# Nanobody substitutions against a bacterial DUF4160 domain-containing protein

Target sequence: MRLVKEIPHPHYLIQVHEYNGKYLLKITLDNYEQTFKIPVSDVVDLEQFTSRLSHEFWASCLKRFLTMREDYVQLINSQIP

Starting nanobody, numbered sequentially along the chain: QVQLQESGGGLVQPGGSLRLSCAASGLTPNIPAMGWFRQAPGKEREFVAMIMSDGDATDYADSVKGRFTISRDNGKNTVYLQMDSLKPEDTAVYYCAAVEIKKVGGQPYLTLASWGQGTQVTVSS

Modelled complex:
């Protein structure tokens, strides 16, 4: 697994790795991570591809992180008698 | 510590409109996102809409797309939810939410996720 790019973001840690013919777009917030596995053959130019990640894309990531957090909290609370 | 106050709920006929407001107070302009969730009787709380502080990027639940609009007041920590074409299924307590994110050593953390007390929206014929 090789780190090929980091994307600056005010709220997330964003890294692109290359592994086994795929790019792994990894987005980290708190204890949660979203990973998009993209065949290298589907990407003509990585710089152009990543430059198209919009504010709307990052907003959708936050919605998913908050849902992940709610599910995690519910799971943890179900362990309390 | 962020305090959230919702307002604008009420009783309205189907097809009507309401505008919800949420003011954040007690702390700082570093609220990267604010939004709305709702909870109907006997159901789990569900996502409605969210707006990011940067770029005014928005996201909506599929059930409200095209009918609800989230917006933010410039220079203030206030968000609005314009609700048009209301349906009986929209009946719920609507909660404002605020999210804070802080980076420590390049690692991002959720340092606060707050909820308001809620405002009742009732849509009945």
């Amino acid at each position: 697994m090789r780190l090929v790019k980091e994307i600056p973001h005010p709220h997330y840690l964003i890294q692109v790795h290359e592994y086994n013919g795929k790019y792994l777009l990894k987005i980290t917030l708190d204890n949660y991570e979203q990973t998009f596995k993209i065949p290298v053959s589907d990407v003509v130019d990585l710089e152009q591809f990543t430059s198209r990640l919009s504010h709307e894309f990052w907003a959708s990531c936050l919605k998913r992180f908050l849902t992940m957090r709610e599910d995690y909290v519910q799971l943890i609370n179900s362990q309390i008698p | 510590q962020v305090q959230l106050q919702e307002s604008g709920g009420g009783l309205v006929q189907p097809g009507g409109s309401l505008r919800l407001s949420c003011a954040a107070s007690g702390l700082t302009p570093n609220i990267p996102a604010m939004g709305w969730f709702r909870q109907a009787p006997g159901k789990e709380r569900e996502f409605v809409a969210m707006i990011m502080s940067d770029g005014d990027a928005t996201d909506y639940a599929d059930s409200v797309k095209g009918r609800f609009t989230i917006s933010r007041d410039n220079g203030k920590n206030t968000v609005y939810l314009q609700m048009d074409s209301l349906k009986p299924e929209d009946t719920a307590v609507y909660y404002c939410a605020a999210v804070e994110i802080k980076k420590v050593g390049g690692q991002p953390y959720l340092t606060l996720a707050s909820w308001g007390q809620g405002t009742q929206v009732t849509v009945s014929s």

All structures and outcomes here are computed predictions, without experimental confirmation.

## Y to N at position 109

Benchmarked against the starting nanobody, the Y to N mutant at position 109 ranks lower for predicted binding. In CDR3, Y109 grazes target L29 and D30, while N109 grazes only D30. Such faint contacts do not explain the drop.

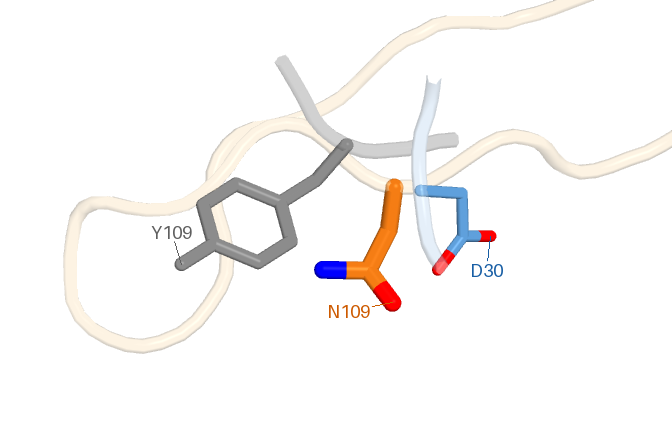
Y to N at position 109 beside target D30, with the old side chain gray, the new one orange and the target blue. Only one of the repeated predictions is pictured each time, with dashes for its possible hydrogen bonds; the text follows the consensus of the predictions, so the two can differ.

## D to Y at position 59, P to V at 108, L to I at 110

With these three substitutions, predicted binding is greatly diminished. Beforehand, CDR2 residue D59 hydrogen-bonds to target S60 and forms a salt bridge with K63, while CDR3 residues P108 and L110 rest against target L29 and bond to D30 through their backbones. The mutant cannot be placed reliably, and no single substitution can be blamed.

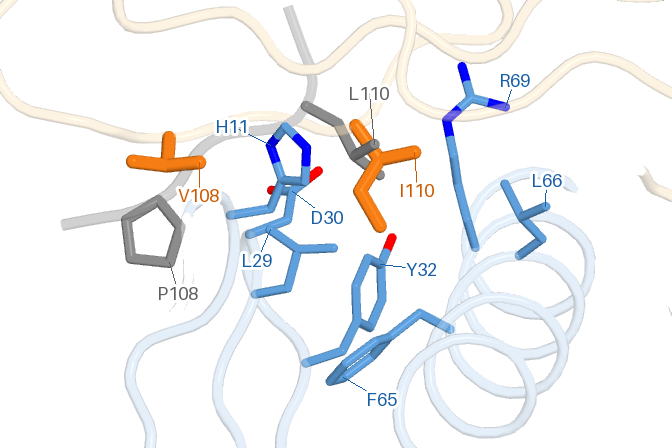
L to I at position 110 and P to V at 108, with target residues including L29, D30 and F65.

## K to L at position 103

The prediction for K to L at position 103 is a setback. CDR3 residue K103 hydrogen-bonds to the backbone of target H9 and Y12 and lies against H11 and Y12. Leucine makes no lasting contact, plausibly because its side chain cannot donate hydrogen bonds.

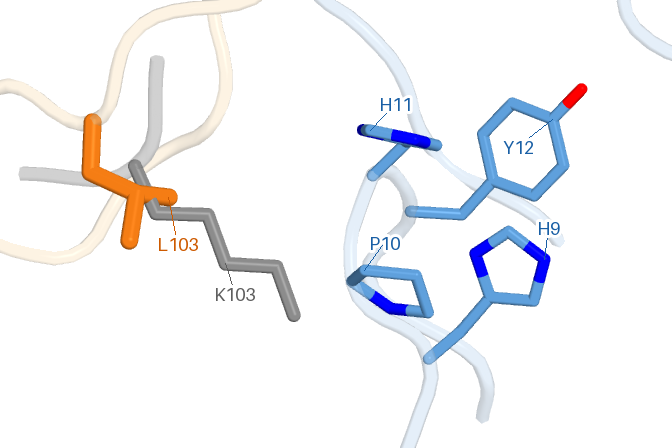
K to L at position 103, with target H9 through Y12.

## A to Q at position 57, V to F at 99, P to W at 108

Modelling places this triple mutant far below the current lead. Originally, A57 in CDR2 meets target H55 and E56, V99 in CDR3 meets target L66, and binder P108 meets target Y12, L13 and L29. No dependable pose emerges afterwards. All three replacements are larger, so crowding is possible, but their effects cannot be separated.

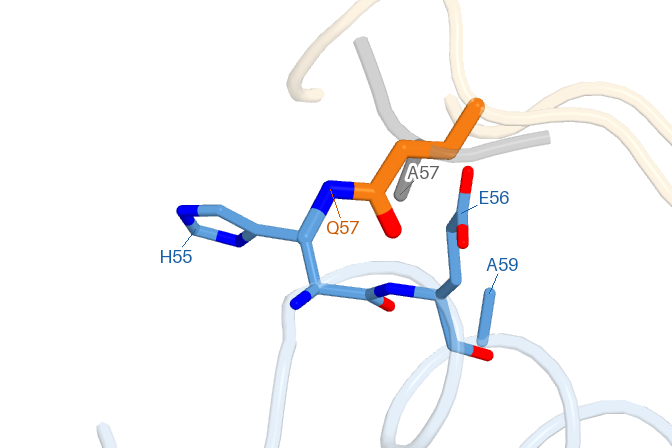
A to Q at position 57, with target H55, E56 and A59.

## I to L at position 101

For I to L at position 101, expected binding is far weaker than that of the current lead. CDR3 residue I101 sits against target H11 and L29, whereas the mutant has no trustworthy pose. Leucine is similar in size and hydrophobicity, which suggests that isoleucine's branching matters here.

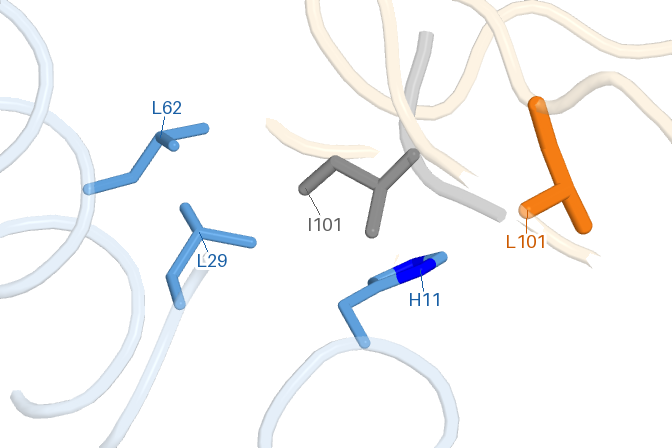
I to L at position 101, overlaid on the earlier pose, with target H11, L29 and L62.

## P to R at position 108

Compared with the current lead, P to R at position 108 ranks about equally for predicted binding and is not kept. Proline's contacts with target Y12, L13 and L29 and its backbone bond with D30 give way to a hydrogen bond to the target H11 backbone. That bond may offset the losses.

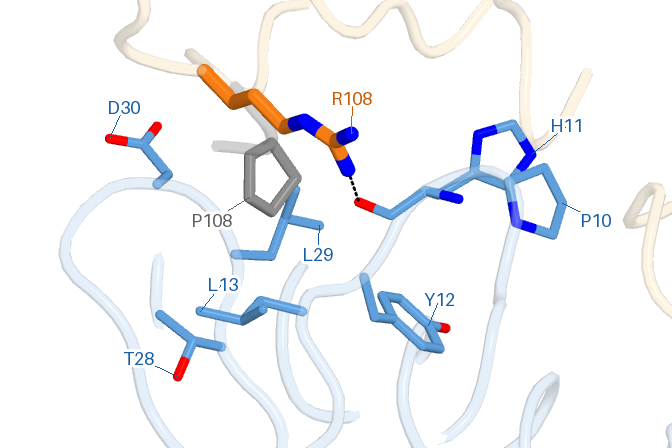
P to R at position 108, with target residues including H11, L29 and D30.

## L to E at position 112

With L to E at position 112, predicted binding is enhanced, and this mutant becomes the current lead. CDR3 residue L112 has no stable contact, while E112 just reaches target R69, whose positive charge may attract it.

The pose also moves. Binder N30 gains hydrogen bonds to target H11 and the P10 backbone, and binder M52 meets target K63. Binder F47, M50 and V99 lose their packing against target K63, L62 and L66, respectively, so the benefit may not be purely local.

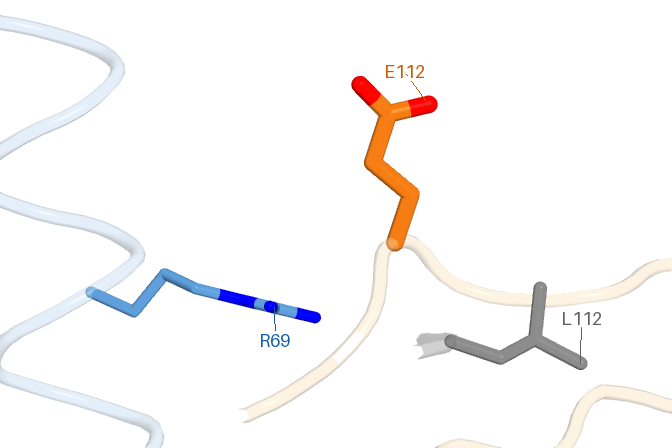
L to E at position 112, with target R69.

## G to E at position 55, K to P at 102, T to P at 111

Together, these substitutions amount to a neutral change in the prediction and are not carried forward. In CDR2, E55 leans on target H55, which glycine only brushes. In CDR3, position 102 still lacks a persistent contact, and P111 retains the backbone hydrogen bond to target R69. A shift in pose restores packing by binder F47 and V99 but costs binder N30 its hydrogen bonds, possibly an even trade.

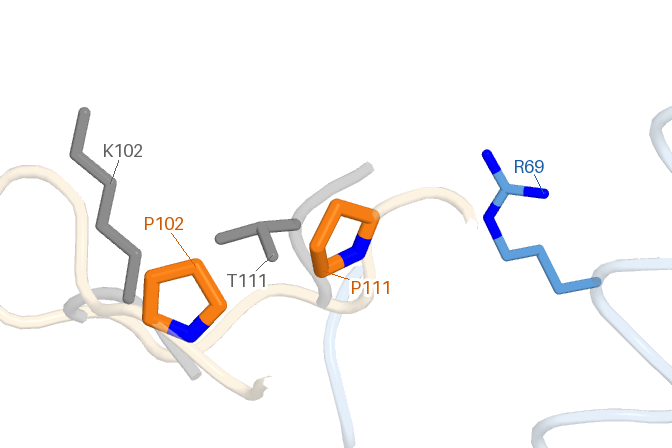
T to P at position 111 and K to P at 102, with target R69.

## N to S at position 30, P to A at 32, P to G at 108

Computation puts this mutant level with the current lead, which stays. In CDR1, S30 loses the hydrogen bonds to target P10 and H11, and A32 only skims target H11 and L62. Binder G108 gives up proline's packing but keeps the backbone bond with target D30. New contacts from binder K103 to target H11 and binder L110 to target L66 may compensate.

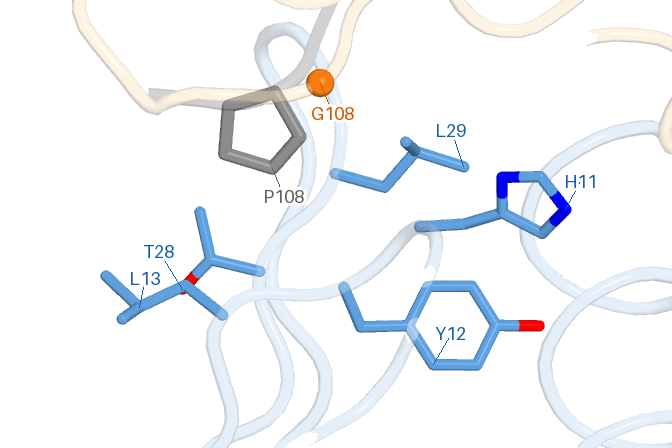
P to G at position 108, with target residues including Y12, L13 and L29.

## P to A at position 32, G to E at 55, V to I at 99

This triple mutant's predicted binding is stronger than that of the current lead, and all three substitutions are carried forward. Binder A32 keeps target H11 but loses L62, and binder E55 settles against target H55. Where V99 only grazes target R69, I99 lies against target L62 and L66.

The pose shifts, bringing framework F47 onto target K63 and binder M50 onto target L62, while binder N30 loses its hydrogen bonds. Isoleucine plausibly suits the leucines of the target helix, though its contribution is not isolated.

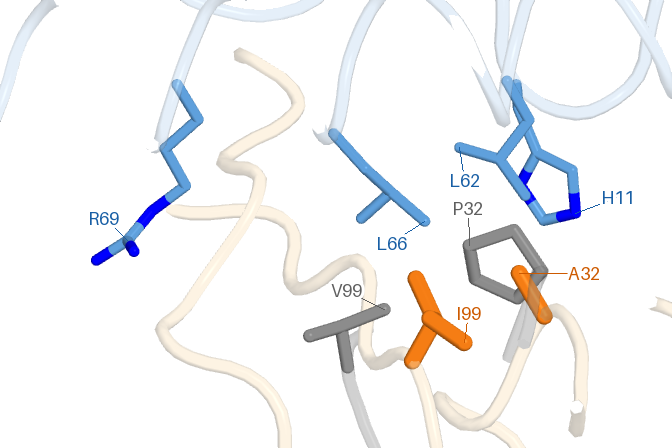
P to A at position 32 and V to I at 99, with target H11, L62, L66 and R69.

## M to F at position 50

Benchmarked against the current lead, M to F at position 50 ranks lower for predicted binding. This CDR2 residue keeps target L62 and K63 but trades A59 for L66, and binder A57 loses target E56. A rigid ring may fit the helix less well than flexible methionine.

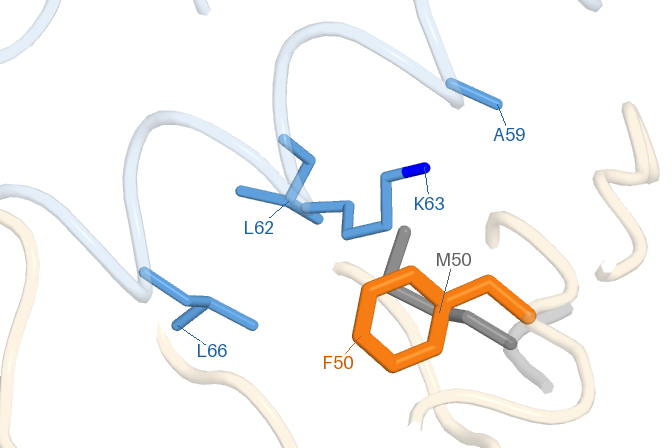
M to F at position 50, with target A59, L62, K63 and L66.

## P to E at position 108

With P to E at position 108, modelled binding is diminished. The backbone bond with target D30 survives, but packing against L29 goes. The arginine and glycine mutants lose that packing without a net cost, so repulsion between glutamate and target D30 is a likelier explanation.

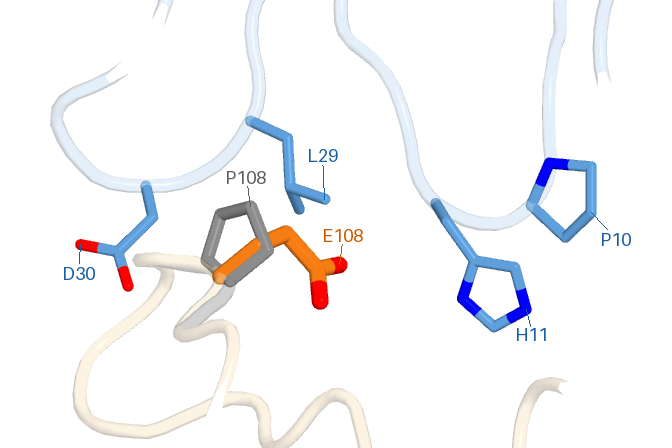
P to E at position 108, with target P10, H11, L29 and D30.

## A to P at position 57

The computed result for A to P at position 57 is a setback. Both residues rest on target H55 and E56, so the contacts leave this unexplained. Proline may strain the CDR2 backbone.

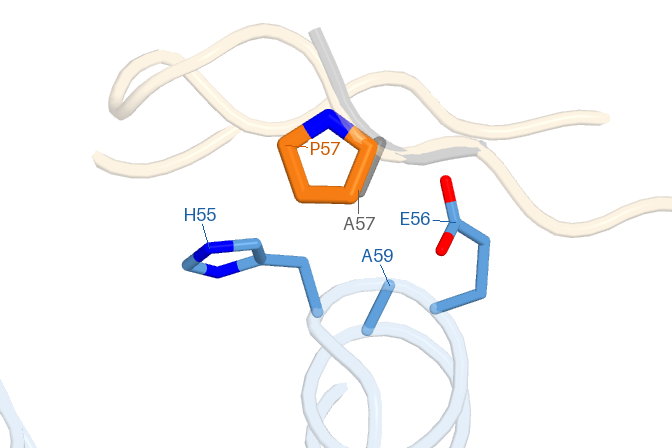
A to P at position 57, with target H55, E56 and A59.

## D to S at position 59

Prediction places D to S at position 59 level with the current lead, and aspartate stays. Serine still touches target A59 but loses the packing and hydrogen bond with S60, suggesting that these add little in this pose.

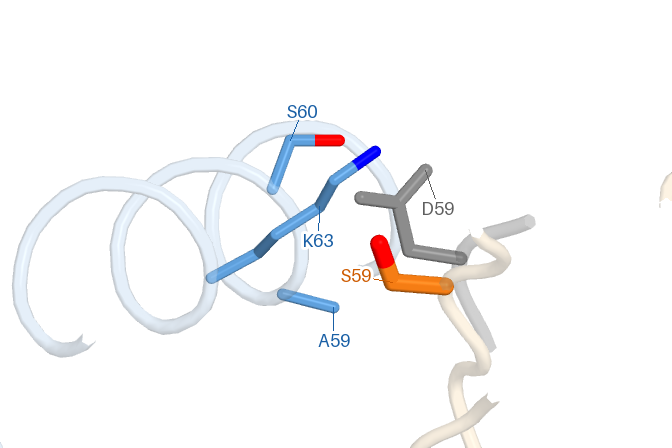
D to S at position 59, with target A59, S60 and K63.

## A to I at position 57, I to G at 101, L to Y at 110

For this combination, expected binding is far weaker than that of the current lead. Beforehand, binder A57 meets target H55 and E56, binder I101 meets target H11 and L29, and binder L110 nestles among target L29, F65, L66 and R69. The mutant has no reliable placement. Removing the I101 side chain is a plausible cause, given its sensitivity to leucine, but either bulkier replacement could contribute.

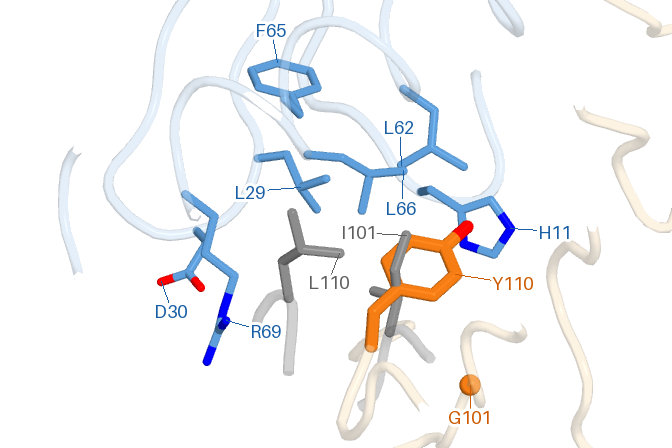
L to Y at position 110 and I to G at 101, overlaid on the earlier pose, with target residues including H11, L29 and F65.

## A to G at position 57, V to I at 104, A to P at 113

Against the current lead, this mutant ranks higher for predicted binding and replaces it. Binder G57 only brushes target H55, E56 and A59, a lighter touch than alanine's. In CDR3, position 104 still has no stable contact, while P113 newly grazes target L66.

The clearer gains lie nearby: binder D54 meets target P10, binder E55 hydrogen-bonds to target H9, and binder E112 forms a salt bridge with target R69. Altered loop flexibility may position these neighbours better, but no one substitution can be credited.

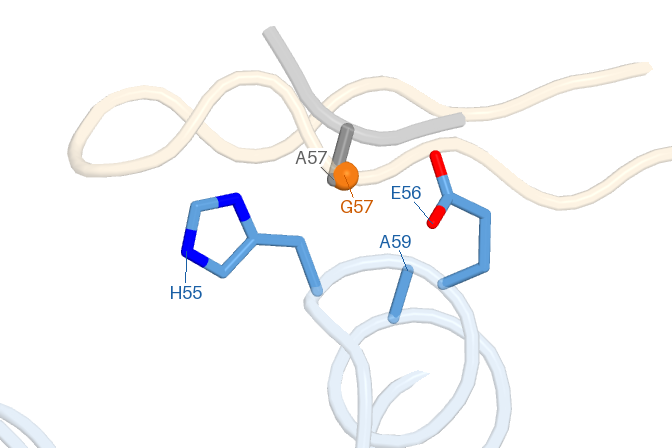
A to G at position 57, with target H55, E56 and A59.

## Y to H at position 109, L to Q at 110, T to D at 111

With these adjacent substitutions, predicted binding is diminished. Binder H109 adds a hydrogen bond to target D30, but binder Q110 loses target F65, L66 and the backbone bond to R69. Binder D111 loses a faint touch on target R69. Although binder K103 and P108 regain contacts around target Y12, the lost hydrophobic packing at position 110 may outweigh them.

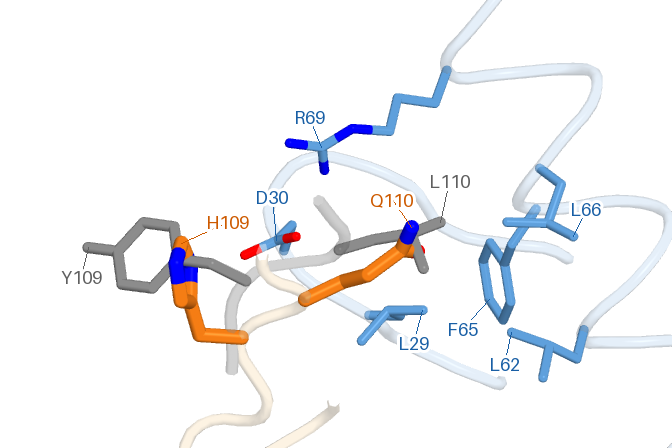
L to Q at position 110 and Y to H at 109, with target residues including D30, F65, L66 and R69.

## The resulting design and what the target favors

The best design overall ranks far above the start for predicted binding. It carries A32, E55, G57, I99, I104, E112 and P113.

Final sequence: QVQLQESGGGLVQPGGSLRLSCAASGLTPNIAAMGWFRQAPGKEREFVAMIMSDEDGTDYADSVKGRFTISRDNGKNTVYLQMDSLKPEDTAVYYCAAIEIKKIGGQPYLTEPSWGQGTQVTVSS

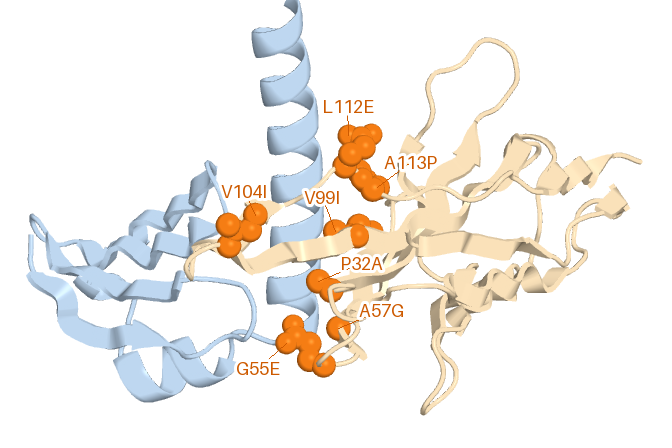
The final complex, with the target pale blue, the binder pale orange and side chains that differ from the start as orange spheres.

The predictions favor a hydrophobic core built from CDR3: I99 against target L62 and L66, I101 against target H11 and L29, and L110 among target L29, F65, L66 and R69. Binder F47, M50 and M52 extend this cover along the target helix. Around the core they favor polar contacts, with the backbone at positions 108 and 110 bonding to target D30, and acidic binder D54, E55 and E112 meeting target H11, H9 and R69, respectively.

Serine at binder position 59 and arginine at 108 appear tolerated. The predictions disfavor leucine at 101 most strongly among single substitutions, and also phenylalanine at 50, proline at 57, leucine at 103, glutamate at 108 and asparagine at 109. Every mutant replacing binder L110 also fares worse, though always alongside other substitutions.